# Mutating a nanobody against an archaeal nucleotidyltransferase domain protein

The surface covered by this nanobody spans helices, strands and loops, and mixes aromatic and aliphatic side chains with several aspartates. It belongs to a nucleotidyltransferase domain-containing protein from a Candidatus Jordarchaeia archaeon.

Target sequence: MPGLELTSEVLKRLKTFFDKIEDLDFVVVYGSFARGDSTPTSDIDLALKFHTQTNYSKVSKIIMDLAKNLQVVEDRIDLLPLQEDLPIELLFKIVRDGIFITGNHESYKKFRDKTISMYLDFKLFKEKLKLQEKYLKTLIAETSPKPQK

Starting nanobody: QVQLVESGGGLVQAGGSLRLSCAASGRTLDDYAMGWFRQAPGKEREIVGAIRWIDGSTYYADSVRGRVTISRDYAQNTVYLQMNSLKPEDTAVYYCAATKYWSKMALRNELLYAYWGQGTQVTVSS

This is the structural model for those sequences.
Amino acid sequence: MPGLELTSEVLKRLKTFFDKIEDLDFVVVYGSFARGDSTPTSDIDLALKFHTQTNYSKVSKIIMDLAKNLQVVEDRIDLLPLQEDLPIELLFKIVRDGIFITGNHESYKKFRDKTISMYLDFKLFKEKLKLQEKYLKTLIAETSPKPQK
Amino acid sequence: QVQLVESGGGLVQAGGSLRLSCAASGRTLDDYAMGWFRQAPGKEREIVGAIRWIDGSTYYADSVRGRVTISRDYAQNTVYLQMNSLKPEDTAVYYCAATKYWSKMALRNELLYAYWGQGTQVTVSS
Repeated sequence: MPGLELTSEVLKRLKTFFDKIEDLDFVVVYGSFARGDSTPTSDIDLALKFHTQTNYSKVSKIIMDLAKNLQVVEDRIDLLPLQEDLPIELLFKIVRDGIFITGNHESYKKFRDKTISMYLDFKLFKEKLKLQEKYLKTLIAETSPKPQK
Repeated sequence: QVQLVESGGGLVQAGGSLRLSCAASGRTLDDYAMGWFRQAPGKEREIVGAIRWIDGSTYYADSVRGRVTISRDYAQNTVYLQMNSLKPEDTAVYYCAATKYWSKMALRNELLYAYWGQGTQVTVSS
């Protein structure tokens, strides 16, 4: 369907679809689709937490089946398995924009709270580095040899 | 451990074509995607595109505007980057890299690529 938007009907379809997949801990929609600022060509961004290790074949089949369910081409769907080594800035965007679709709500709440805590620590660390860089730049300028004439 | 070796770089005139190769060894690539990146002098490294090994599906950055094609030879364990209508601004070191992540967002993120080749220089003269 052209112009697919995240409505209560689409949310219900997503929940019904993902409820059939037993290995899922939780499912979150995020990105422009979740924010409501998507275009007809925007991806439908989904983050999935699996109970067990996943692989490309399993994820690709879920994409194929979901695309058929939503009547969109597979290229409209971007599935991100949630794994511990993902960058914290990406994880934060998922929980900031994210709309819980289905699964273990307590697990999602723990993931969200941990992500927010880690992001705040990371953000504070980055601000400290900016101040250190500014101080070092000032120190280098004050202690550098002055150009001759 | 995956070892990646790029080849096929060199000097080419503007308007020409060039095919880069990336030979992979070490492990099976079945759960990997292979990316091509480039870094022009004085610029940050950028994604050119990627191919998912098992099914050959591809992703291309908008910056290459349909001038490149990524393919793989499953039997030779090799990924190719075909570049056409080359311009001086295509001058860069081109890198092959491998990642275990398959989403389009992840393919664009160089920090998620665990294995990198040494790079091959491409120079496009007018």

Every structure here is a model, and every gain, loss or lack of effect is computed rather than measured. Residues are numbered sequentially along each chain, not by an antibody scheme. Mutations are always in the nanobody, and each candidate is compared with the parent sequence, the best design up to that point. The first parent is the starting nanobody, which the modelling cannot place reliably on the target.

## 1. Trp102→Val/Leu112→Tyr

What happens when CDR3 loses an aromatic side chain at one position and gains one at another?

Prediction: The pair is predicted to impair binding and is dropped. Neither parent nor candidate has a dependable bound position, so contacts cannot explain the loss or assign it to either mutation.

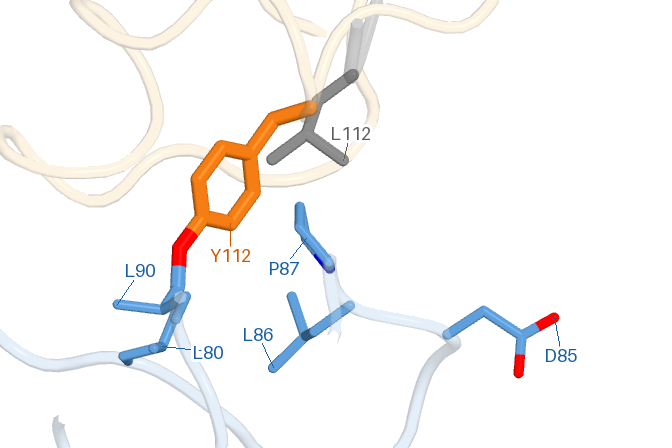
Leu112→Tyr near target Leu86, Pro87 and Leu90, with the old side chain gray, the new one orange and target residues blue. The close-ups each come from a single predicted structure, whose polar contacts are dashed; only those that persist from model to model count as bonds in the text.

## 2. Ser103→Leu

How does a larger, hydrophobic side chain fare at this CDR3 position?

Prediction: Leucine is expected to impair binding, so serine stays. The nanobody's placement remains uncertain, leaving no contacts to interpret.

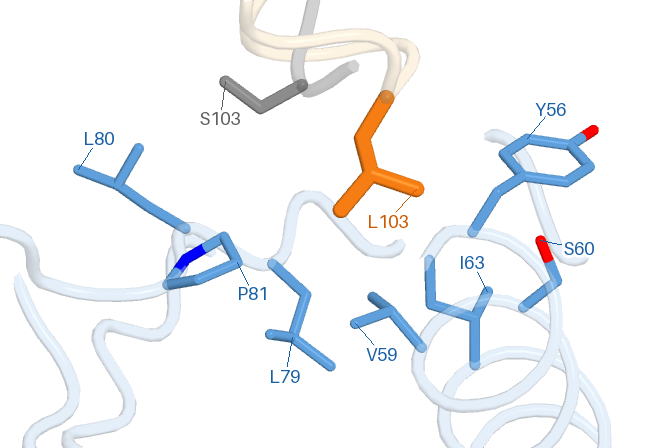
Ser103→Leu with target Leu79, Leu80 and Pro81.

## 3. Lys100→Arg/Leu112→Val

What follows from exchanging one positive residue for another in CDR3 while shortening a leucine?

Prediction: Binding is predicted to improve greatly, and this candidate becomes the parent sequence. The nanobody now settles into a defined position, with Val112 against target Pro87 and Arg100 just brushing target Gln53. A compact hydrophobic side chain plausibly suits the proline ring, but the two mutations arrive together and share the credit.

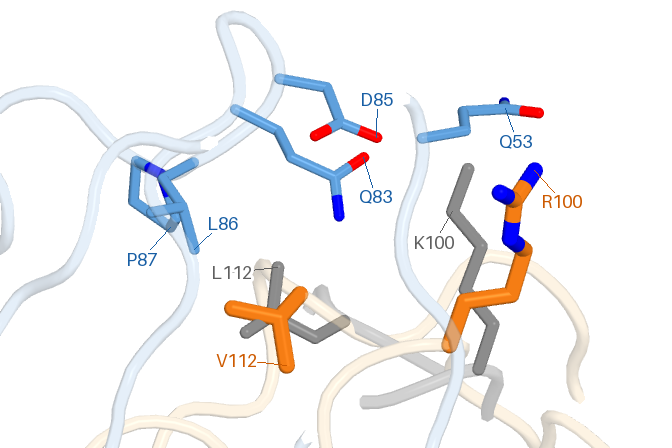
Lys100→Arg/Leu112→Val with target Gln53, Leu86 and Pro87.

## 4. Ile54→Ser

What does a small polar residue do in place of this CDR2 isoleucine?

Prediction: The mutation is predicted to impair binding and is not kept. Ile54 rests against target Tyr56, whereas serine only grazes it. The loss probably reflects reduced nonpolar cover for the aromatic ring.

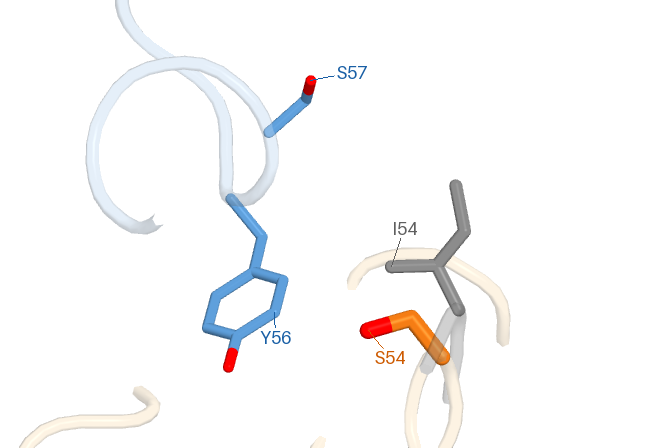
Ile54→Ser with target Tyr56 and Ser57.

## 5. Met105→Thr

How does a short hydroxyl-bearing side chain compare with methionine in CDR3?

Prediction: Computed binding is essentially unchanged, and the parent sequence stands. Met105 lies against target Tyr30 and Leu90, and its backbone hydrogen-bonds to target Asp78. Threonine keeps the backbone bond and the Leu90 contact, but replaces the Tyr30 packing with hydrogen bonds to Tyr30 and Asp78. The polar gains may simply offset the lost packing.

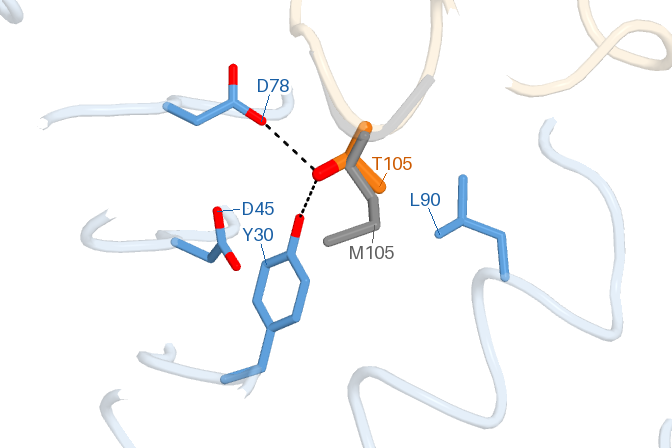
Met105→Thr with target Tyr30, Asp78 and Leu90.

## 6. Ala33→Ser

What is the effect of adding a hydroxyl group in CDR1?

Prediction: The modelled effect on binding is neutral, and alanine is retained. Neither residue makes lasting contact with the target, which fits the lack of response.

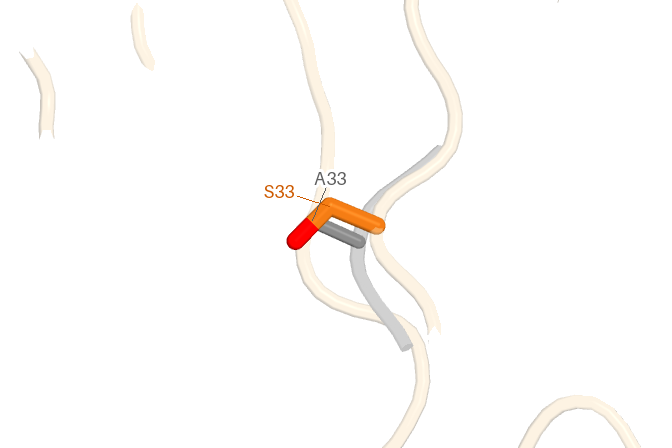
Ala33→Ser, with no target residue close enough to be drawn.

## 7. Asp55→Leu/Tyr101→His

What happens when CDR2 gives up a negative charge and CDR3 takes a smaller ring?

Prediction: Together these are predicted to improve binding, and both enter the parent sequence. Asp55 both packs against target Tyr56 and hydrogen-bonds to it, while leucine keeps only the packing. His101 preserves tyrosine's contacts with target Gln83 and Leu86 and a hydrogen bond to target Asp85, but no longer packs against that aspartate.

The gain thus comes without new contacts. Leucine may be cheaper to bury beside a ring than a carboxylate is, though this candidate cannot separate the two mutations.

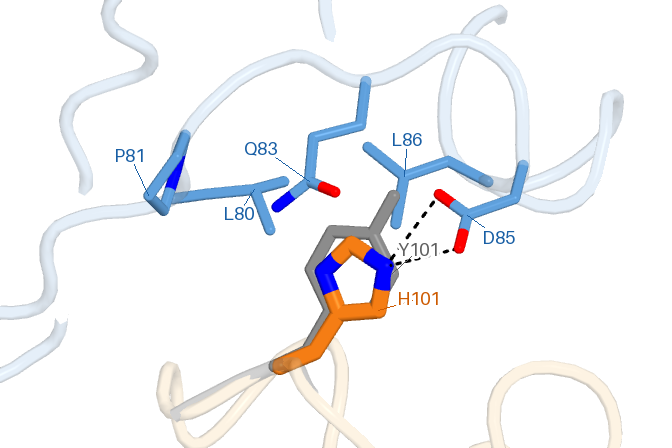
Tyr101→His with target Gln83, Asp85 and Leu86.

## 8. His101→Tyr

What if tyrosine returns to CDR3 while Leu55 remains?

Prediction: The reversal is predicted to impair binding severely, so histidine stays. His101 engages target Gln83, Asp85 and Leu86, but with tyrosine the nanobody can no longer be placed reliably. This isolates histidine's value in the present sequence. Tyrosine allowed a defined complex alongside Asp55, so the preference may depend on the rest of the binder.

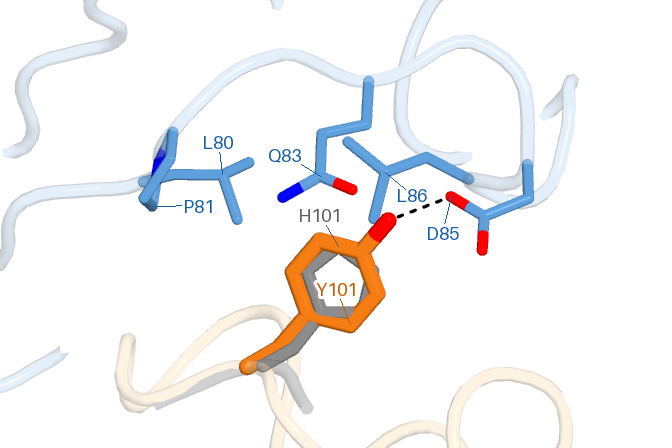
His101→Tyr with target Gln83, Asp85 and Leu86.

## 9. Met105→Thr

How does this CDR3 threonine behave now that the parent sequence carries Leu55 and His101?

Prediction: Once again, predicted binding holds about level, and methionine remains. Threonine makes the same trade, giving up packing on target Tyr30 for hydrogen bonds to it and to target Asp78. The backbone bond to Asp78 and the contact with target Leu90 persist, and may matter more than side-chain polarity.

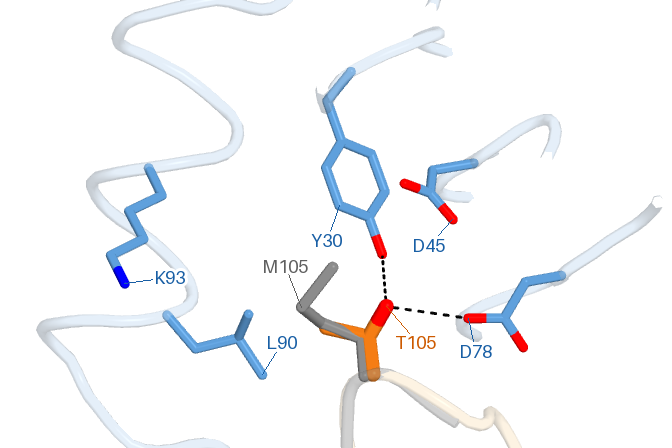
Met105→Thr with target Tyr30, Asp78, Leu90 and Lys93.

## 10. Asp31→Glu

What comes of lengthening an acidic side chain in CDR1?

Prediction: Glutamate is expected to impair binding and is set aside. Both residues only skim target Asn55 and Tyr56. Elsewhere, however, the nanobody's Ser57 loses its hydrogen bond to target Tyr56, suggesting an indirect disturbance of how CDR2 meets the tyrosine.

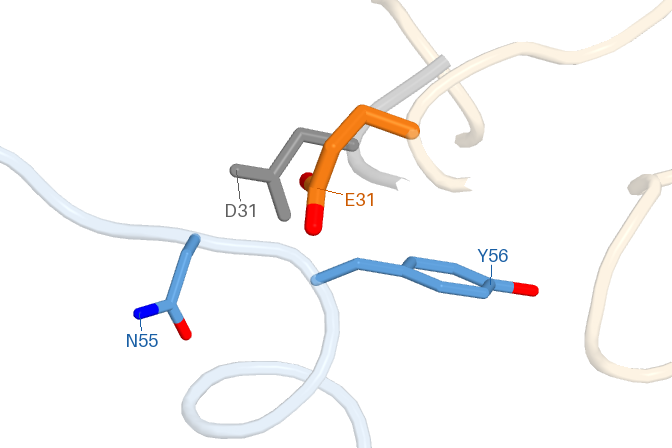
Asp31→Glu with target Asn55 and Tyr56.

## 11. Ala106→Ile

How does the interface respond to more hydrophobic bulk at this CDR3 position?

Prediction: Isoleucine is predicted to impair binding sharply, and alanine is kept. Ala106 makes glancing contact with target Leu80 and Leu90, while the candidate has no well-defined bound position. Those leucines look like natural partners for isoleucine, but there may be too little room for a branched side chain.

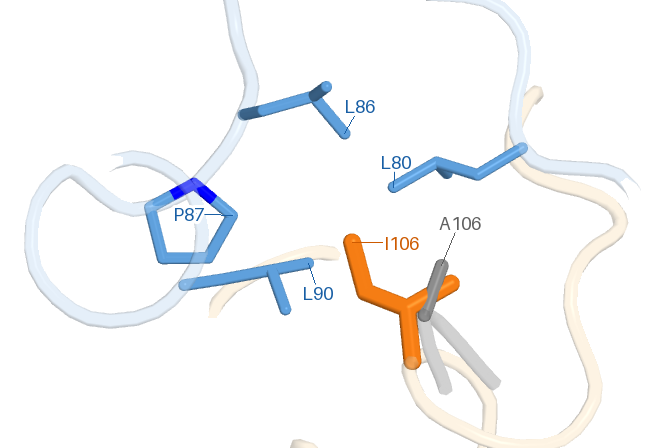
Ala106→Ile with target Leu80, Leu86, Pro87 and Leu90.

## 12. Ser57→His

What does an imidazole ring do in place of a CDR2 hydroxyl?

Prediction: Histidine is predicted to improve binding and joins the parent sequence. The nanobody's serine offers target Tyr56 a hydrogen bond, and histidine offers both a hydrogen bond and packing. A polar ring probably suits a tyrosine because it can satisfy the partner's polar groups while covering some aromatic surface.

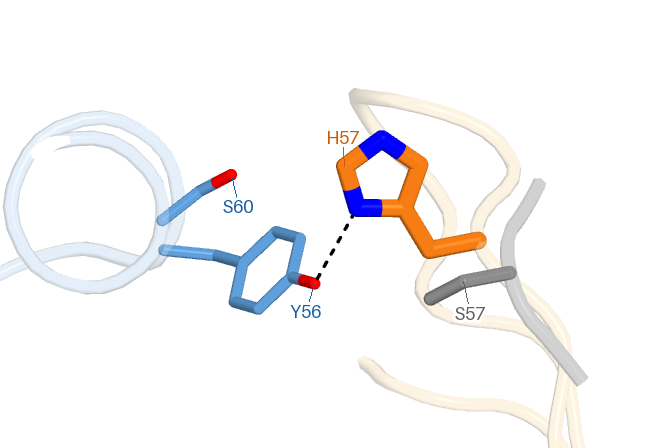
Ser57→His with target Tyr56 and Ser60.

## 13. Leu55→Ile/Ser103→Thr

What is the result of placing β-branched residues in both CDR2 and CDR3?

Prediction: The pair is predicted to impair binding heavily, and neither is carried forward. In the parent sequence, Leu55 leans on target Tyr56 and Ser103 on target Leu80. The candidate has no reliable placement. Branching next to the backbone could crowd a contact or restrict a loop, but either mutation might be responsible.

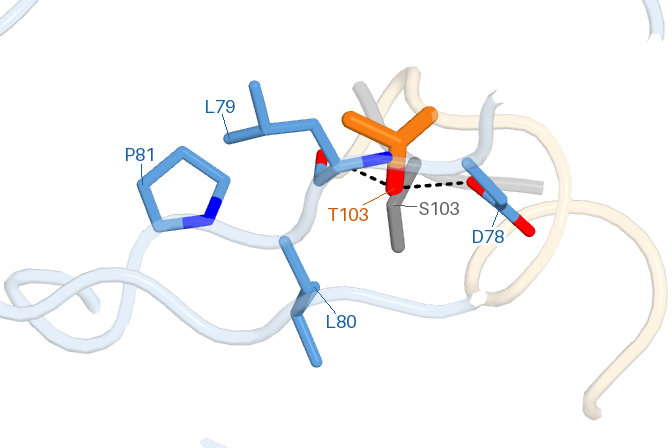
Ser103→Thr with target Asp78, Leu80 and Pro81.

## 14. Ile54→Val/Lys104→Tyr

What follows when a CDR2 isoleucine is trimmed and a CDR3 lysine becomes aromatic?

Prediction: This candidate is expected to impair binding greatly and is discarded. Lys104 forms salt bridges with target Asp43 and Asp75 and hydrogen-bonds to the Asp75 backbone. Tyrosine hydrogen-bonds to Asp75 and keeps the packing and backbone bond with target Asp78, but the salt bridges vanish.

Val54 loses steady contact with target Tyr56, and the nanobody's His57 also lets go of it. A new hydrogen bond from Ser103 to target Asp78 does not appear to compensate. Both the acidic patch and the tyrosine lose partners, so neither mutation can be singled out.

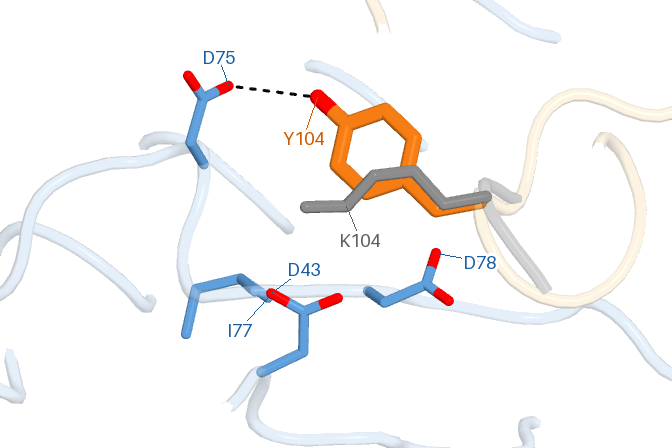
Lys104→Tyr with target Asp43, Asp75 and Asp78.

## 15. Ser103→Phe

How does an aromatic ring fare at this CDR3 serine?

Prediction: Phenylalanine is predicted to impair binding severely, so serine remains. Ser103 sits against target Leu80, and the replacement leaves the nanobody without a dependable position. Leucine, and threonine as part of a pair, also fared worse here, which suggests that space is tight.

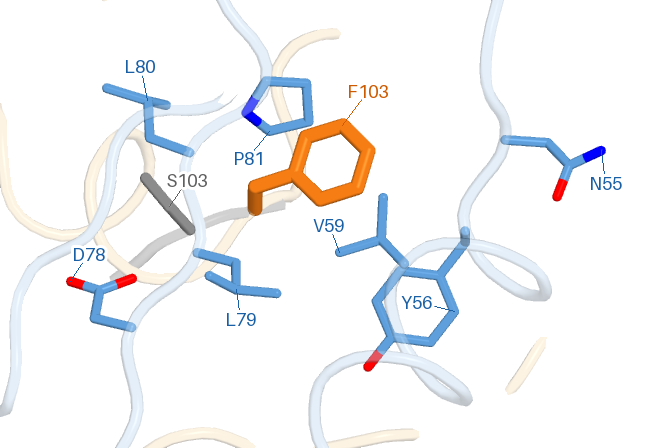
Ser103→Phe with target Tyr56, Val59, Leu80 and Pro81.

## What the predictions favor for this target

The best design carries Asp55→Leu/Ser57→His/Lys100→Arg/Tyr101→His/Leu112→Val. It is predicted to bind far better than the starting nanobody, and its interface is modelled with confidence.

Best sequence: QVQLVESGGGLVQAGGSLRLSCAASGRTLDDYAMGWFRQAPGKEREIVGAIRWILGHTYYADSVRGRVTISRDYAQNTVYLQMNSLKPEDTAVYYCAATRHWSKMALRNELVYAYWGQGTQVTVSS

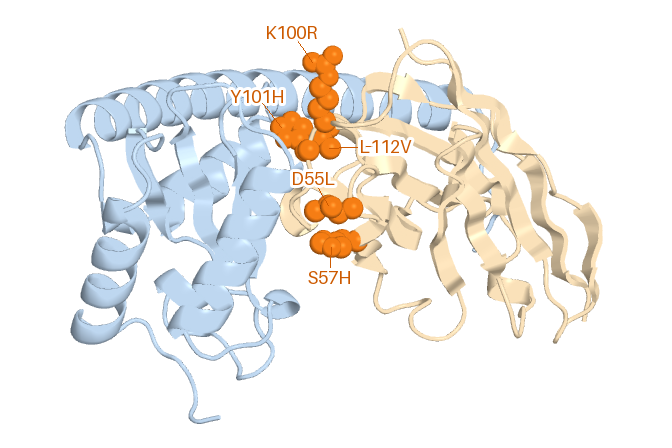
The whole final complex, with the target pale blue, the nanobody pale orange and the side chains that differ from the start as orange spheres.

The predictions favor surrounding target Tyr56 with side chains that can pack against it: Arg52, Ile54, Leu55 and the hydrogen-bonding His57 from CDR2, plus Trp102 from CDR3. That tryptophan also reaches target Thr54, Asn55, Val59 and Pro81.

The acidic patch at target Asp43 and Asp75 appears to want a positive charge, supplied by Lys104. The backbones of nanobody residues 104 and 105 hydrogen-bond to target Asp78, and either methionine or threonine serves at 105. Along target Leu86 and Pro87, the favored arrangement is His101 against the leucine and the aliphatic Leu111 and Val112 against the proline.

Near target Leu80, the models favor keeping nanobody positions 103 and 106 small, however inviting that hydrophobic neighbor looks. They also argue against shortening Ile54, lengthening Asp31, restoring Tyr101 alongside Leu55 and, on the evidence of a paired mutation only, removing the charge of Lys104.